# Nanobody design against a Nocardia recombinase-family protein

Target sequence: MTSPHPAARATSGVPDPYRADTRARPHRVKLPPLCYGYVRTDLIDTDRIGEFDEELALIARVQFGHELAGVFHEPPPQNCQLPPALVCLATECARAEANMILTPVGHLSGLAVARMSILDYLAAKTPAHVIEIRMTT

Starting nanobody (VHH): QVQLVETGGGLVQPGGSLRLSCTASGFTGDSRTYTWYRQAPGKQRELVAVIGSLFGYINYTDSVRGRFTISRDNTKNMVYLQMNSLKPEDTAVYYCNVNRSKSWGQGTQVTVSS

A model of the two together, with the target as the first chain:
Amino acid sequence: MTSPHPAARATSGVPDPYRADTRARPHRVKLPPLCYGYVRTDLIDTDRIGEFDEELALIARVQFGHELAGVFHEPPPQNCQLPPALVCLATECARAEANMILTPVGHLSGLAVARMSILDYLAAKTPAHVIEIRMTT
Amino acid sequence: QVQLVETGGGLVQPGGSLRLSCTASGFTGDSRTYTWYRQAPGKQRELVAVIGSLFGYINYTDSVRGRFTISRDNTKNMVYLQMNSLKPEDTAVYYCNVNRSKSWGQGTQVTVSS
Repeated sequence: MTSPHPAARATSGVPDPYRADTRARPHRVKLPPLCYGYVRTDLIDTDRIGEFDEELALIARVQFGHELAGVFHEPPPQNCQLPPALVCLATECARAEANMILTPVGHLSGLAVARMSILDYLAAKTPAHVIEIRMTT
Repeated sequence: QVQLVETGGGLVQPGGSLRLSCTASGFTGDSRTYTWYRQAPGKQRELVAVIGSLFGYINYTDSVRGRFTISRDNTKNMVYLQMNSLKPEDTAVYYCNVNRSKSWGQGTQVTVSS
């Protein structure tokens, strides 16, 4: 028996503690496909997290033609749990019907849950394609 | 307003090399992602290579991976495309851009012909 994934909780008026919004302009006539970012804060210089999110937004736009709507920042991992920012990411991607998840190579690895299990979880919960990109930190 | 000037194109034989240069001015903001595109006659403009400014991001379209190298000079607002092992399929006008601006330069013609 597989454990069910948490039900999607579409509470758009409630702030996610792990989410940083990256959209510069609100809704317009036609928007590009949406994406979200996932970043482990233990793997980057947190003093530069704003610059990191901005560059992710540019990569999404320039290379993939996507609007990066926000980045979920995972706090340093705690034992024996699904990463809490990953769960919030999946919930939001399901709610928003996001097309893409953009994450640096290595940020889905080295957690208590194996990378392939994380990919299966995201594929089960969301319509988004996970794209791992190489960035130095 | 963004201004882009591409140089370094020319006529080369298959297997040859060229180095393209791009100068960019008139852009705003600290984070910059530079791209090279190319457009062959009768085809749509296609992405060739991408380089980010802050965190080492580089990517290439599959047909040029291993043959082309994108690089930048942070102090001069210049971006380069080193093209090695050129093939006739690489024949195109090459364009650079910064942050996918709406501005385009005239491009630089690369012709690979025996």

The target is a resolvase/invertase-type recombinase catalytic domain-containing protein from Nocardia, possibly a single domain of it. The site combines a helical stretch, roughly Glu51 to Gln63, with the C-terminal segment from Ile133 to Thr136. The starting binder meets it mostly through CDR2, with further contacts from CDR1, CDR3 and the framework. Numbering is sequential along each chain and follows no antibody scheme.

All structures and effects on binding described here are computed predictions, not laboratory measurements.

## 1. L54N

The predicted effect of L54N on binding, judged against the starting design, is a large reduction. Binder Leu54, in CDR2, makes a backbone hydrogen bond to target Glu55. Asparagine could in principle keep that bond, yet the variant cannot be placed reliably on the target. A small polar side chain may support this loop less well than a nonpolar one. Leucine stays.

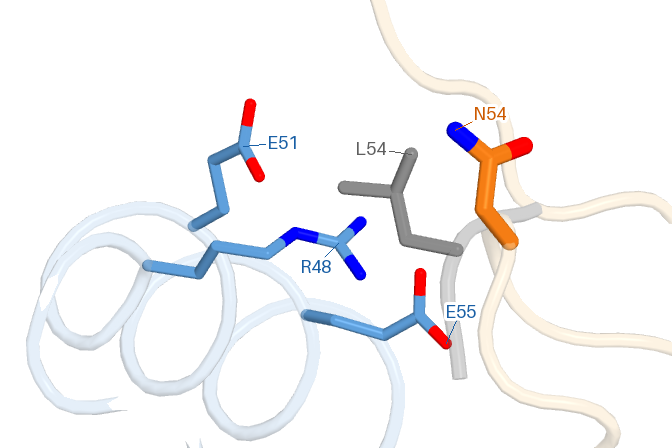
L54N laid onto the earlier pose, with the old side chain gray, the new one orange and target Arg48, Glu51 and Glu55 blue. These views use one predicted model apiece and draw its polar contacts as dashes; the discussion ignores those that don't recur across predictions.

## 2. N59I

For this binder, N59I is predicted to hinder binding severely. Asn59 in CDR2 rests against target Gln63, whereas the isoleucine variant finds no dependable binding position. A side chain that branches near the backbone and cannot form hydrogen bonds may be a poor neighbour for that glutamine. The change is dropped.

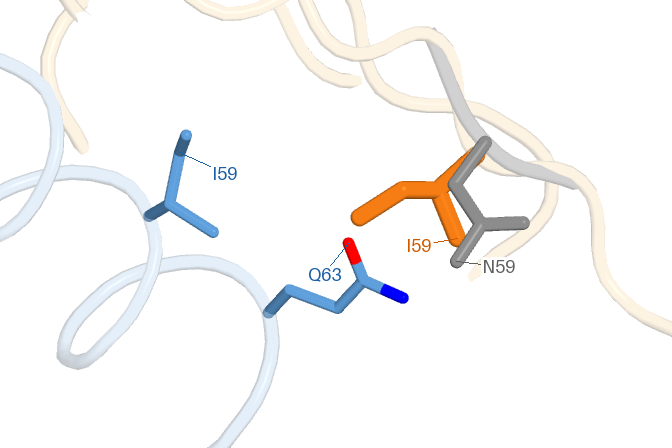
N59I overlaid on the earlier pose, beside target Ile59 and Gln63.

## 3. G56E

When G56E is applied, contact with the target is expected to strengthen. Gly56 in CDR2 only grazes the target. Glutamate lies against target Arg134 and Thr136, forming both a salt bridge and a backbone-to-backbone hydrogen bond with Arg134. This pairing plausibly anchors the loop to the target's C-terminal segment.

The pose also shifts. Binder Thr33 gains a hydrogen bond to target Glu55, binder Ser53 gains a backbone bond to target Thr136, and binder Leu54 meets target Phe52. Binder Phe55 gives up its packing on target Glu51 and its backbone bond to Thr136, while binder Tyr57 leaves target Ile133. This variant becomes the running best.

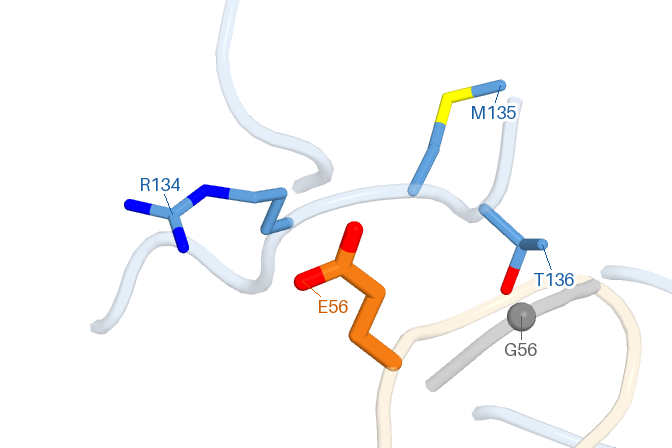
G56E with target Arg134, Met135 and Thr136.

## 4. F55M

Judged against the running best, the computed effect of F55M is a large reduction in binding. Binder Phe55 occupies a mostly hydrophobic pocket formed by target Phe52, Glu55, Leu56, Ile59, Pro104, Ile133 and Met135. With methionine, no convincing complex emerges. Although nonpolar, its slim, flexible chain probably cannot fill the space as a rigid ring does. Phenylalanine is retained.

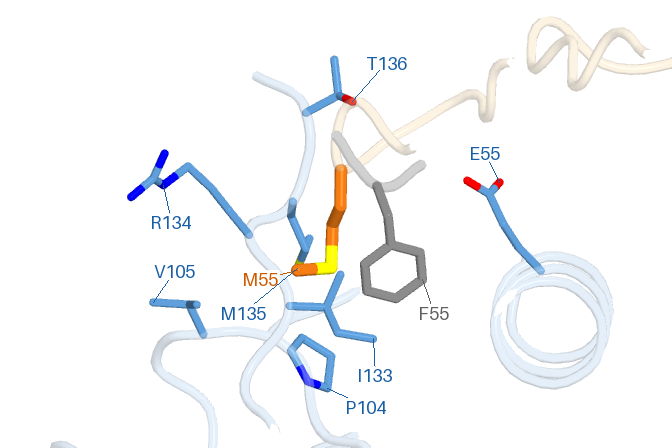
F55M laid onto the earlier pose, among target residues including Glu55, Pro104, Ile133 and Met135.

## 5. D30E

For this binder, D30E is modelled as binding-neutral. Asp30 in CDR1 only brushes target Arg48 and Glu51, and glutamate does the same. The extra length preserves the charge without creating a firm contact, and the running best is unchanged.

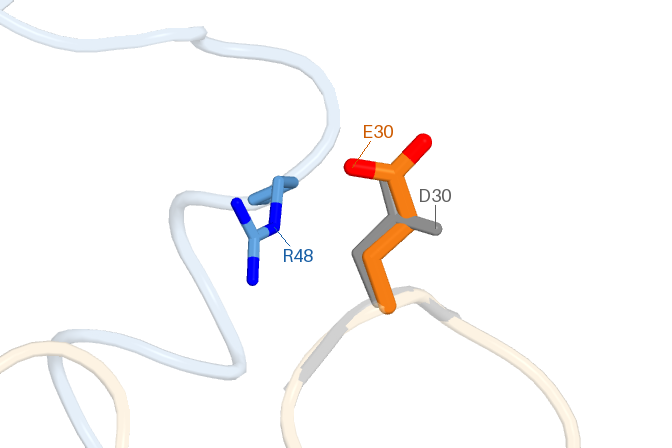
D30E near target Arg48, with the old binder laid onto the new pose.

## 6. Y57F

With Y57F applied, predicted binding strengthens. Tyr57 in CDR2 touches target Ile59 and Gln63 and hydrogen-bonds to the Gln63 backbone. Phenylalanine loses that bond but extends its packing to target Leu58 and Val62. Removing the hydroxyl may let the ring settle onto the helix's nonpolar face. Binder Ser31 also gains hydrogen bonds to target Arg48 and Glu51. Y57F is carried forward.

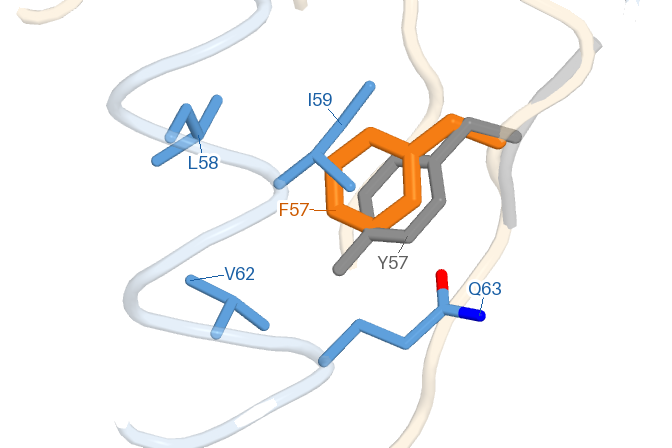
Y57F with target Leu58, Ile59, Val62 and Gln63.

## 7. T33A

The modelled effect of T33A on binding, relative to the running best, is an improvement. Thr33 in CDR1 hydrogen-bonds to target Glu55, while alanine only skims Glu55 and Leu58. Elsewhere, binder Val50 comes to rest on target Leu58, and binder Ser31 loses its bond to target Glu51. The smaller residue may allow nonpolar packing that outweighs the lost polar contacts. The change is kept.

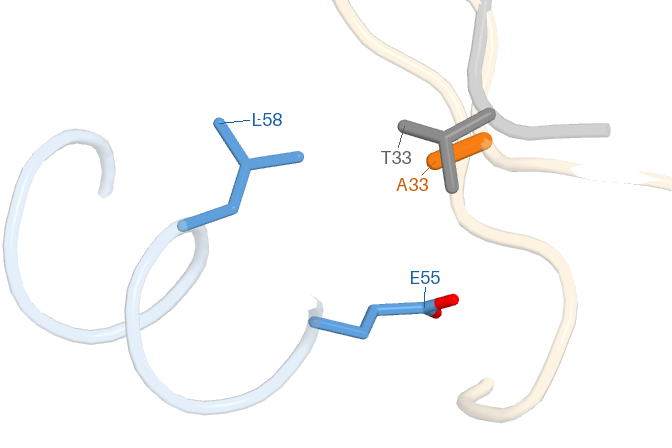
T33A beside target Glu55 and Leu58.

## 8. R100S

R100S is predicted to be binding-neutral for this nanobody. Arg100 in CDR3 contacts target Arg61 and Val62 in the starting design but has no consistent partner in the running best. Serine forms a hydrogen bond to target Glu54, which may gain little over bonding to water. Arginine stays.

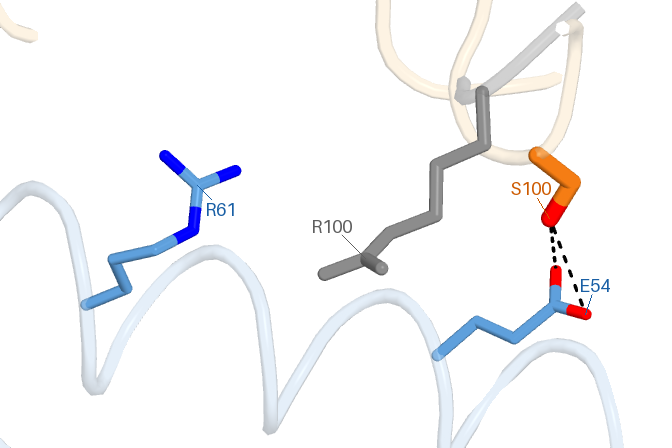
R100S with target Glu54 and Arg61.

## 9. S53K

When S53K is applied, binding is expected to persist about unchanged. Serine and lysine at this CDR2 position both make backbone hydrogen bonds to target Glu55 and Thr136, which probably explains why such different side chains are tolerated. Binder Leu54 adds packing against target Glu55 without clear benefit. The change is not kept.

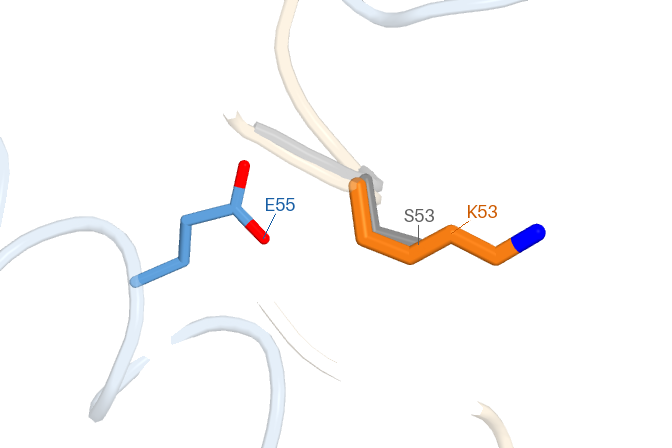
S53K next to target Glu55.

## 10. L54Y

Against the running best, the predicted effect of L54Y on binding is neutral. Binder Leu54 lies against target Glu51 and Phe52, with backbone bonds to Glu55 and Thr136. Tyrosine preserves all of these, adds packing on target Arg48 and Glu55, and hydrogen-bonds to Glu51. Its ring seems to replace leucine's nonpolar bulk adequately, while the extra contacts with charged residues add little. Leucine remains.

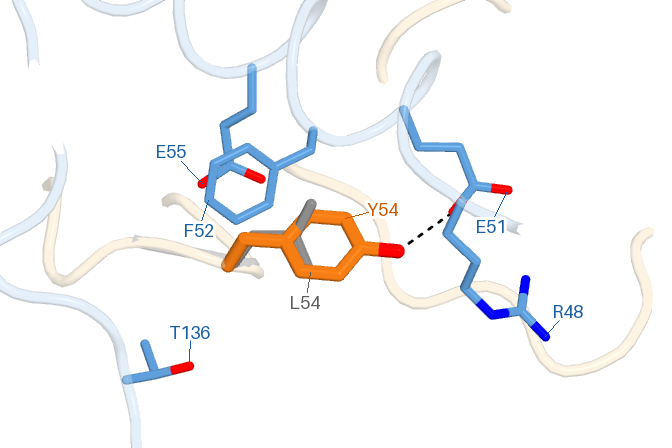
L54Y among target Arg48, Glu51, Phe52, Glu55 and Thr136.

## 11. A33K, L54Y and F55L

Together, A33K, L54Y and F55L are computed to hinder binding greatly. In the running best, binder Ala33 sits near the target helix, Leu54 touches it and Phe55 fills the hydrophobic pocket. The variant has no trustworthy placement. Since L54Y alone is neutral, suspicion falls on lysine crowding the helix or leucine underfilling the pocket, but neither is isolated. All three changes are discarded.

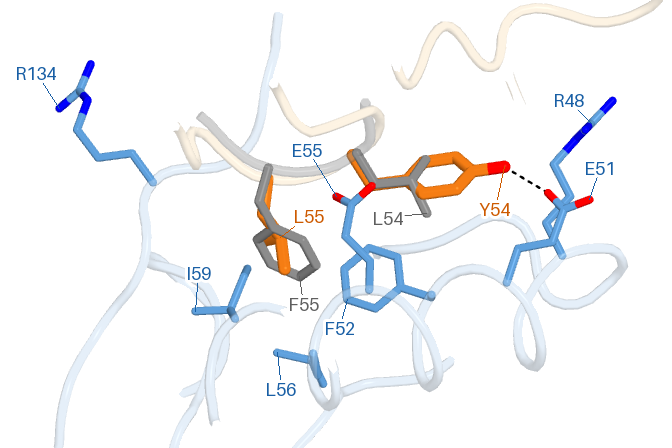
F55L and L54Y with target residues including Glu51, Phe52, Glu55, Leu56 and Ile59.

## 12. G52Y, S53G and L54E

When G52Y, S53G and L54E are applied, modelled binding weakens sharply. Binder Gly52 lightly touches target Glu55, and the next two CDR2 residues make backbone bonds to target Glu55 and Thr136. No reliable pose remains after the changes. Tyrosine could crowd the loop, glycine could loosen it, and glutamate could be repelled by target Glu51 and Glu55, but these effects cannot be separated. The running best stands.

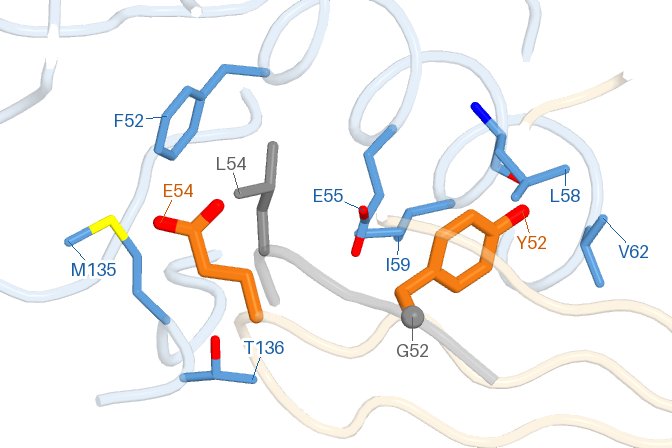
G52Y and L54E laid onto the earlier pose, with target residues including Phe52, Glu55, Leu58 and Thr136.

## 13. L54I, N59W and K102D

The combined effect of L54I, N59W and K102D is a predicted improvement in binding over the running best. Binder Ile54 keeps leucine's contacts, adding packing on target Glu55 and a further backbone bond to Thr136. Binder Asn59 touches only target Val62 at this stage, whereas tryptophan covers Val62 and Gln63 and hydrogen-bonds to the Val62 backbone. Unlike the isoleucine of step 2, it offers a broad surface and a hydrogen-bond donor.

Position 102 in CDR3 has no lasting target contact as either lysine or aspartate, and binder Phe57 loses touch with target Leu58. The contacts suggest a gain in CDR2, though no single change can be credited. All three are carried forward.

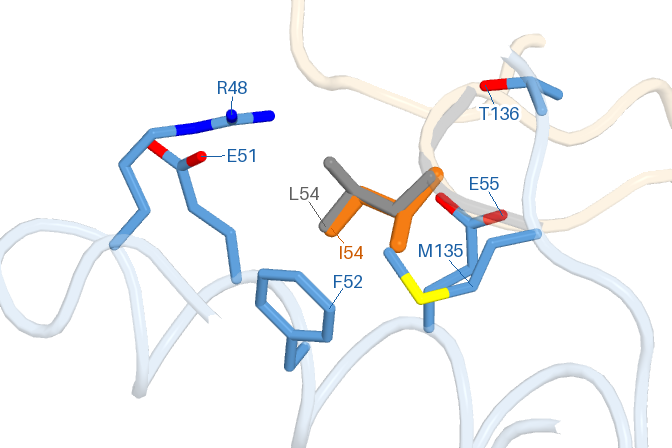
L54I with target Arg48, Glu51, Phe52, Glu55, Met135 and Thr136.

## 14. F55D

For this binder, F55D is expected to hinder binding severely. Binder Phe55 contacts the pocket between the target's helix and C-terminal segment, but aspartate holds no stable contact and the nanobody adopts a different pose. Burying a short, charged side chain among hydrophobic residues is likely too costly. The change is rejected.

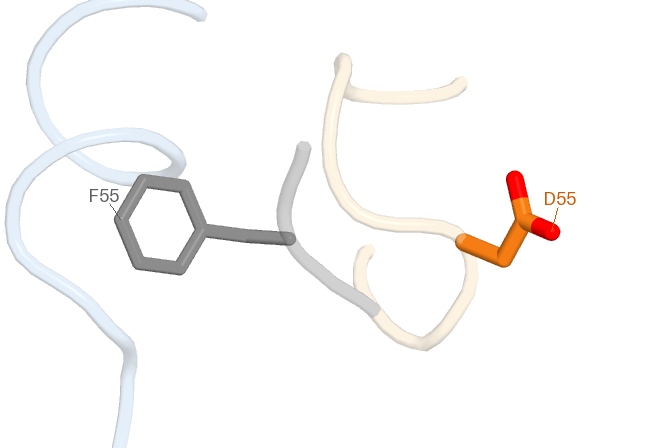
F55D with the old binder laid onto the new pose and no target residue near enough to draw.

## 15. R100G

With R100G applied, predicted binding stays about the same. Binder Arg100 now lies against target Glu54 and forms a salt bridge with it, whereas glycine scarcely reaches that residue. Binder Ile54 also loses its packing on target Glu55. In line with step 8, the arginine appears dispensable, perhaps because water competes for its polar contacts. The running best is retained.

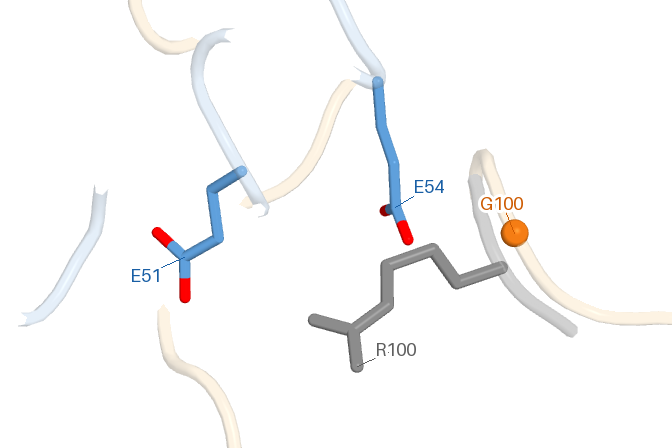
R100G near target Glu51 and Glu54.

## 16. F55W

The computed effect of F55W on binding, judged against the running best, is a reduction. Tryptophan keeps phenylalanine's pocket contacts, reaches target Thr103 and hydrogen-bonds to the backbone of target Phe52. Binder Ala33 gains packing on target Glu55 as binder Ile54 loses it. The contacts alone do not explain the decline, though the larger ring may strain the fit. The loss is milder than with methionine or aspartate, but phenylalanine stays.

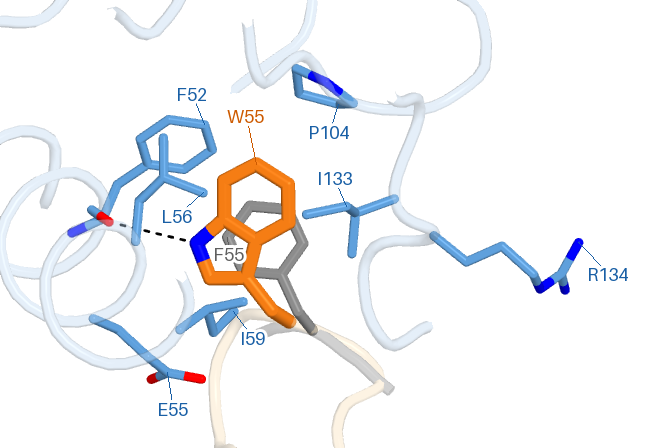
F55W among target Phe52, Glu55, Leu56, Ile59, Pro104, Ile133 and Arg134.

## Final design

The overall best is the design from step 13, carrying T33A, L54I, G56E, Y57F, N59W and K102D. It is predicted to bind far better than the starting nanobody, and its interface is modelled with confidence.

Final sequence: QVQLVETGGGLVQPGGSLRLSCTASGFTGDSRAYTWYRQAPGKQRELVAVIGSIFEFIWYTDSVRGRFTISRDNTKNMVYLQMNSLKPEDTAVYYCNVNRSDSWGQGTQVTVSS

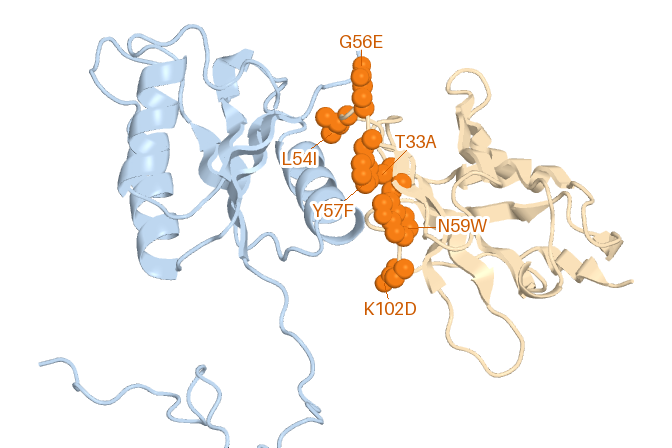
The final complex, with the target pale blue, the binder pale orange and side chains that differ from the start as orange spheres.

## What this target wants from a binder

The predictions favor an interface carried by CDR2 and centred on binder Phe55, which fills the pocket lined by target Phe52, Leu56, Ile59, Pro104, Ile133 and Met135. Around it, the loop's backbone bonds to target Glu55, Arg134 and Thr136. Binder position 53 accepts serine or lysine, while position 54 suits the nonpolar bulk of leucine, isoleucine or tyrosine. Glutamate is favored over glycine at 56. Its packing and backbone bond with target Arg134 persist in the final design, although the salt bridge does not.

Along the target helix, the predictions favor alanine at binder position 33 and phenylalanine at 57. Tryptophan fits at 59, with support only from a combined change. The substitutions tried at binder positions 30 and 100 make little difference.

The binder changes to avoid are methionine, aspartate or tryptophan at 55, asparagine at 54 and isoleucine at 59. Overall, the predictions favor well-fitted nonpolar side chains and an intact CDR2 backbone network over simply adding hydrogen bonds.